The target is an Lrp/AsnC ligand binding domain-containing protein.

Target sequence: MITAIVLLTVEPGRVRTLAEELLTIDGVTECYSVAGPYDLVAMVRVREHEELSDLVTERIASHAGITATETLIAFRAYAKRDLGLVWDIGVD

Starting minibinder sequence: SVALLMFTVGGNTFVLYMDDEILMIGVLMPNGEAGAVEVDPEEASREEKEEFRAMLDNLARMVEEDPRVSPRIRREAREMIRRMKRRLQ

Computed backbone of the complex, before any changes:
């Protein structure tokens, strides 16, 4: 099971409607209205990476009112080194 | 039981998320690089929990040191991080 965080910007006035539409998609488990540079955050859970790519590109990003998406794929804590995360800056 | 907080610190966008099963930290950097780390407190090893806790401590330090972070976000991030760390005990 793969969990991802999808950040979305949407056309003004479409936030609530798009959030409700996203929740109808298999694999989209939660959707939050947020403040800041993005309008919505969707939590996505799928079985495989190919499923995630297809869901984001074909089901989410293809919606007319969605103007941008960013996908943050979750890994287990042990695997974080594979990402080379910048925010794990030298604490030493 | 379910909480999400999104904020910007040090130029990066962070998402803190928790539900009854997992804790997550997501990051999106200005250059477009992105990723997330998750832990299940009930299944994770001591080492996995320690690594996740260390990431939360680093983020807390960033939040406290960045003058651009609003008082409201600083307060909310502090509380969210505290709650997440409690789940790792």

Every structure and every change in binding described here comes from prediction, not measurement.

What does E21D, in a binder loop, do? It leaves predicted binding about the same. The shorter side chain gives up E21's salt bridge to target R45, and the bridge from binder E48 to target R76 also disappears, so neither seems essential. The starting design remains the baseline, on which substitutions are made until something beats it.

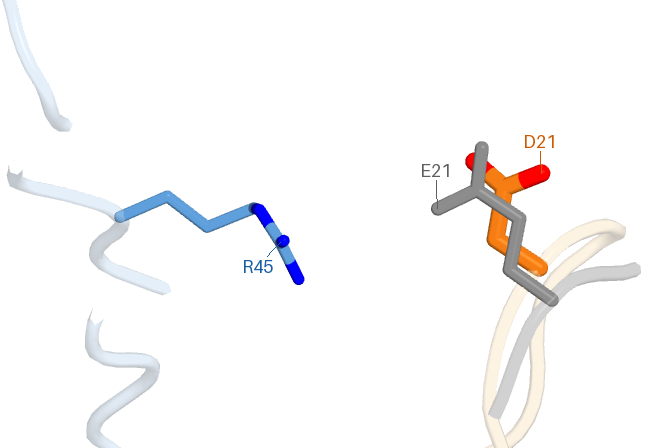
E21D near target R45, with the old side chain in gray, the new one in orange and target residues in blue. Dashes in these pictures mark polar contacts in a single prediction; the description keeps to bonds found in a majority of the models.

How about A34D, on the binder's fourth strand? The calculation has no real preference, and alanine stays. Aspartate still rests against target L72 but brings its negative charge near target E70, an apparently tolerable mismatch.

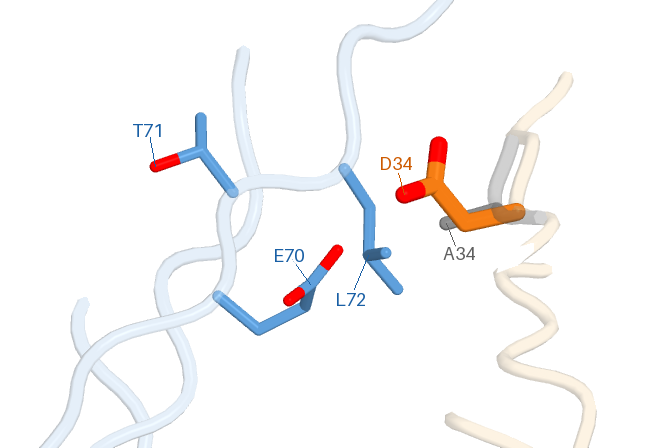
A34D beside target E70, T71 and L72.

What happens with M24R, on the third strand? This design is strongly disfavored by the calculation. M24 nestles among target T3, I5, M43 and A74, whereas the arginine variant cannot be placed reliably. A likely reason is the cost of burying a charge in this largely nonpolar patch.

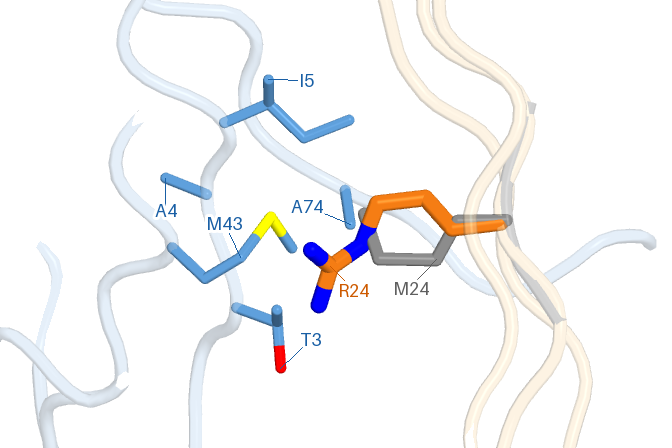
M24R laid onto the baseline's pose, with target T3, A4, I5, M43 and A74.

How does A36M, on the fourth strand, fare? It underperforms in silico. A36 lies against target L72 and A74 while its backbone hydrogen-bonds to target I73 and F75. With methionine, the modelled binding arrangement is uncertain, perhaps because a long side chain lacks room between such closely paired strands.

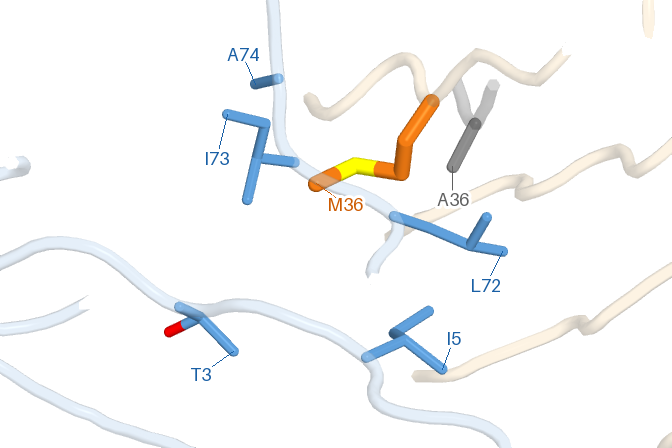
A36M among target T3, I5, L72, I73 and A74.

Back in the loop, does E21Y matter? The design ties with the baseline in silico and is set aside. Like aspartate, tyrosine loses the salt bridge to target R45 and finds no lasting partner, again suggesting that this position contributes little.

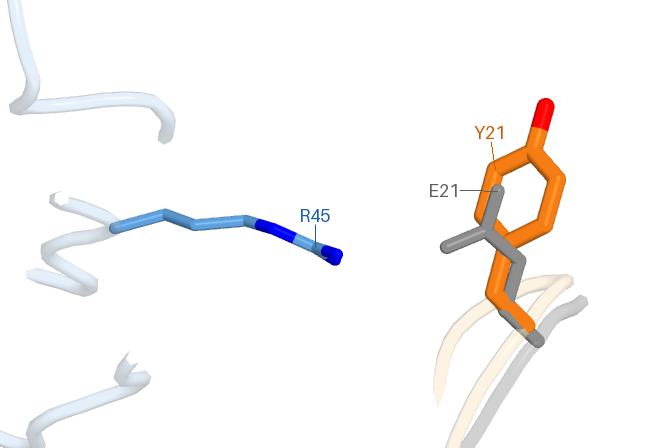
E21Y shown with target R45.

What does M24F bring to the third strand? It is disfavored by the calculation. Phenylalanine keeps methionine's contacts with target T3, I5 and A74 but not M43. Binder A34 also parts from target L72, and binder A36 loses its backbone hydrogen bond to target I73. The rigid ring may be nudging the neighboring strand out of place.

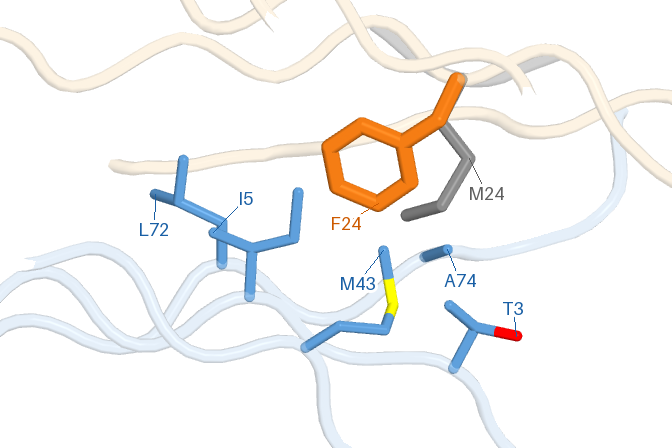
M24F among target T3, I5, M43, L72 and A74.

Does R61M, in the binder's first helix, make a difference? Predicted binding hardly moves, so the baseline stands. Arginine has no persistent contact with the target and methionine only grazes target G90, as fits a peripheral position.

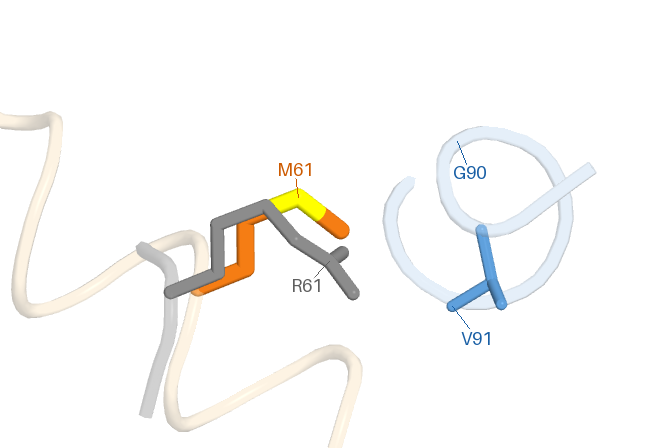
R61M near target G90 and V91.

What about L28V, on the third strand? It outperforms the baseline in silico and is carried forward. Leucine contacts target Y38 and E70, while the shorter valine settles against target L72. New contacts also join binder T13 to target Y38, binder I22 to target T3, and binder A34 to target E70. Valine suits strands, and its smaller size may let the whole sheet seat more snugly.

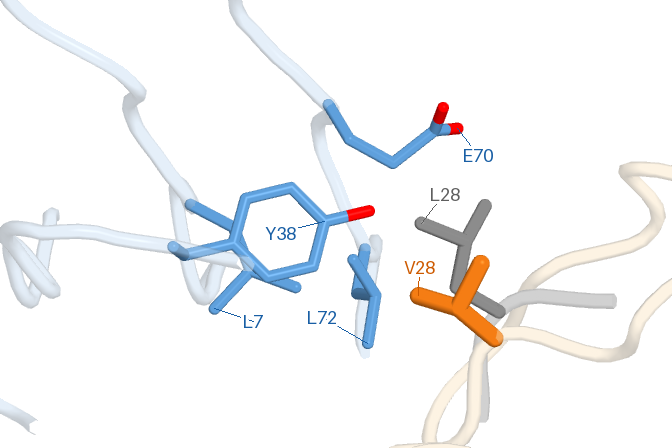
L28V with target L7, Y38, E70 and L72.

How does V2S, near the binder's N-terminus, compare? The calculation favors it, making V2S/L28V the baseline. Where valine only brushes target E30 and Y32, serine hydrogen-bonds to both. A small polar residue is probably a better partner for their carboxylate and hydroxyl groups.

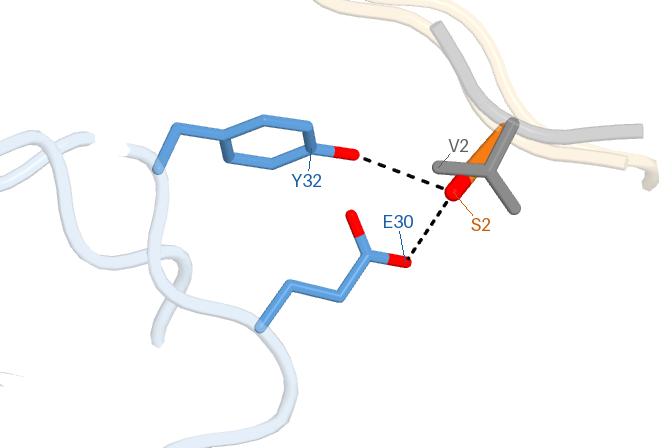
V2S beside target E30 and Y32.

What does A36V do on the fourth strand? It underperforms in silico and is dropped. In this baseline alanine contacts target A74, and valine adds target L72 and I73. However, position 36 loses its backbone hydrogen bond to target F75, and binder E38 loses those to target F75 and A77. Together with A36M, this suggests that extra bulk here pries the paired strands apart.

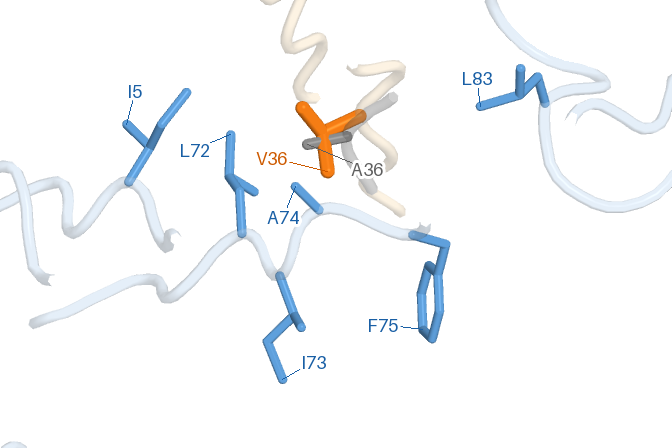
A36V among target I5, L72, I73, A74, F75 and L83.

And L4M, on the first strand? It comes out level in the calculation, so leucine stays. Either hydrophobic side chain covers target Y32 and V41, and an added contact between binder A36 and target L72 brings no evident benefit.

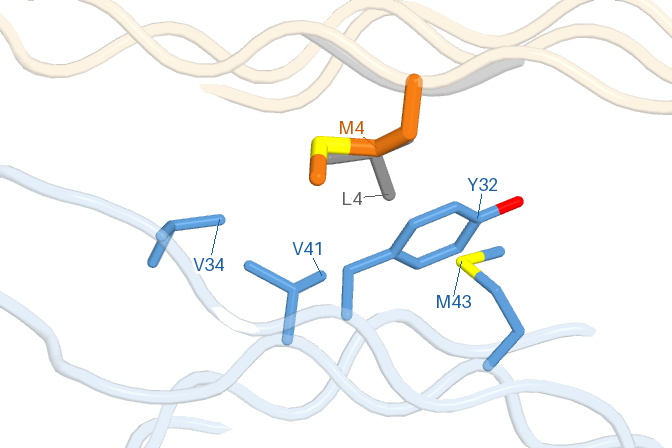
L4M with target Y32, V34, V41 and M43.

Farther along that strand, what is the effect of T8Q? It is neither favored nor disfavored by the calculation, and is not kept. The longer glutamine turns a glancing contact with target P37 into a fuller one, and binder A36 again meets target L72. More contact alone does not guarantee better predicted binding.

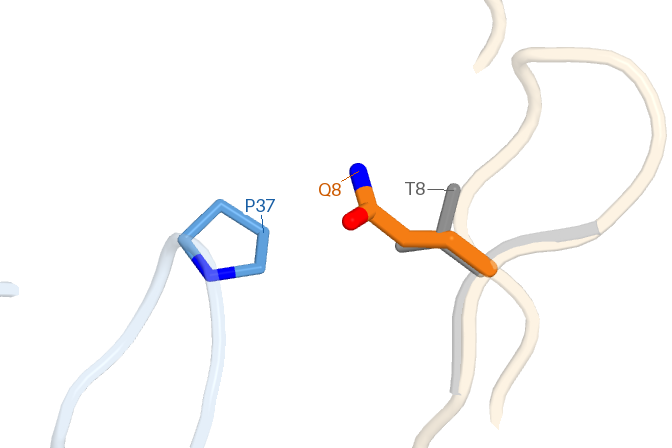
T8Q next to target P37.

What comes of the charge reversal E38K, on the fourth strand? The design matches the baseline in silico without replacing it. Lysine preserves both the contact with target A74 and the backbone hydrogen bonds to target F75 and A77, so the backbone probably matters more here than the charge. Binder A36 and E51 gain contacts with target L72 and Y78, respectively, to no clear effect.

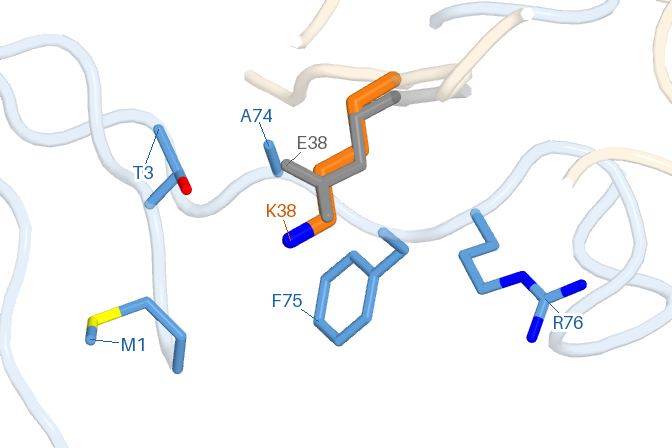
E38K with target M1, T3, A74, F75 and R76.

Returning to the third strand, how does M24I fare? It is favored by the calculation and joins the baseline. Methionine here contacts target T3, I5 and M43, while isoleucine contacts target T3 and A74, and binder V37 loses touch with target L83. These contacts do not readily explain the gain. Possibly a compact, strand-friendly hydrophobic residue fits where charged arginine and bulky phenylalanine do not.

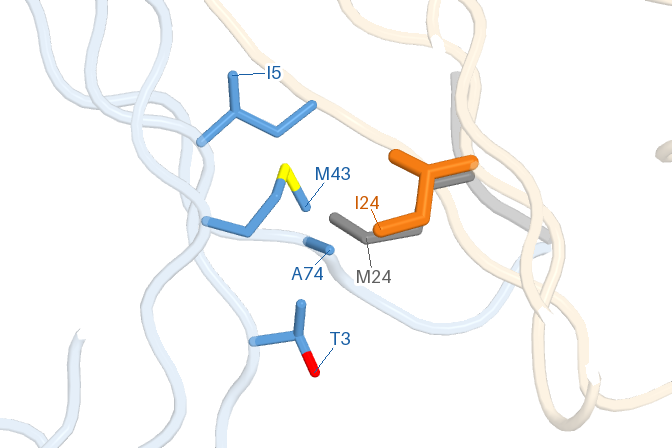
M24I among target T3, I5, M43 and A74.

Does F52L, in the first helix, shift anything? The calculation rates it about the same, and phenylalanine is retained. Leucine gives up a faint contact with target A77 that was presumably worth little.

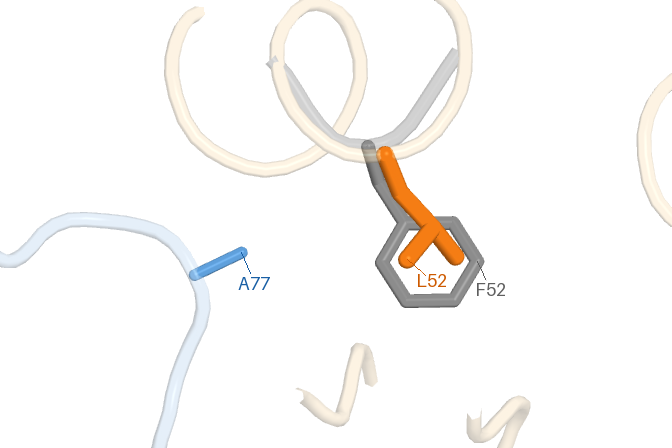
F52L near target A77.

What about Y17K, on the second strand? It draws level in silico, leaving the baseline as it is. Tyrosine's hydrogen bond to target E30 becomes a salt bridge, and lysine's long chain still lies along target Y32 and M43. Elsewhere, binder T13 picks up target Y38 and binder I25 and V27 reach target W87, while binder I24 loses target A74. The exchanges appear to balance.

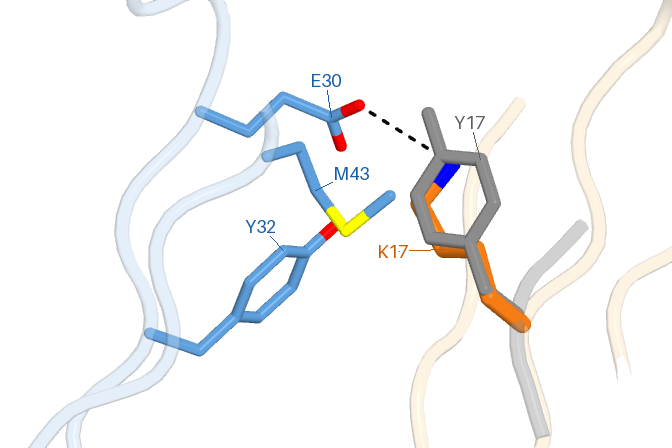
Y17K beside target E30, Y32 and M43.

How does I73T, in the binder's second helix, turn out? It is neutral in the calculation and is not adopted. Neither side chain engages the target steadily. Binder V37 and M55 gain contacts with target L83 and W87, respectively, but these seem to count for little.

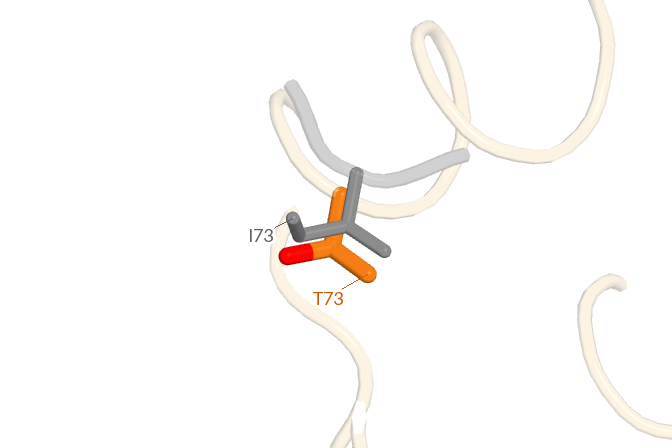
I73T, with no target residue close enough to be drawn.

What does M55L do in the first helix? Predicted binding is essentially unchanged, so methionine stays. The substitution trades a marginal contact with target A77 for a marginal one with target W87.

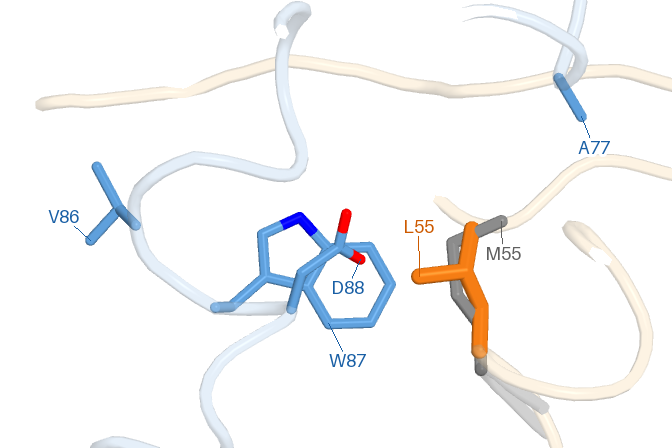
M55L with target A77, V86, W87 and D88.

The best design overall is V2S/M24I/L28V, which far outperforms the start in silico and has a confidently predicted interface.

Final sequence: SSALLMFTVGGNTFVLYMDDEILIIGVVMPNGEAGAVEVDPEEASREEKEEFRAMLDNLARMVEEDPRVSPRIRREAREMIRRMKRRLQ

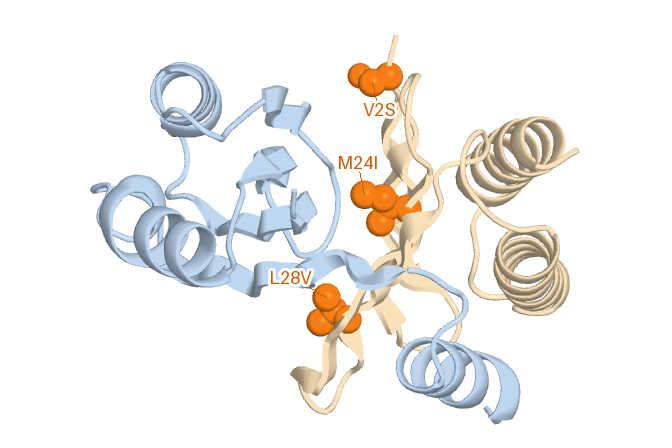
The whole final complex, with the target in pale blue, the binder in pale orange and the side chains of V2S/M24I/L28V as orange spheres.

So what does this target want from a binder? The predictions favor a sheet whose edge pairs with the target's backbone, here through hydrogen bonds from binder positions 36 and 38 to target F75 and A77. Position 36 does best as a small alanine, while position 38 accepts either charge.

Across the sheet's face, they favor compact, branched hydrophobic residues: isoleucine at binder position 24 against target T3 and A74, and valine at 28 against target L72. Leucine or methionine serves at position 4, over target Y32 and V41. Near target E30 and Y32, the preference is for hydrogen-bond donors, with serine at binder position 2 and tyrosine or lysine at 17.

The predictions argue against arginine or phenylalanine at position 24 and against added bulk at 36, where more side-chain contact can come at the price of backbone pairing. The substitutions tried at loop position 21 and in the binder's helices make little computed difference.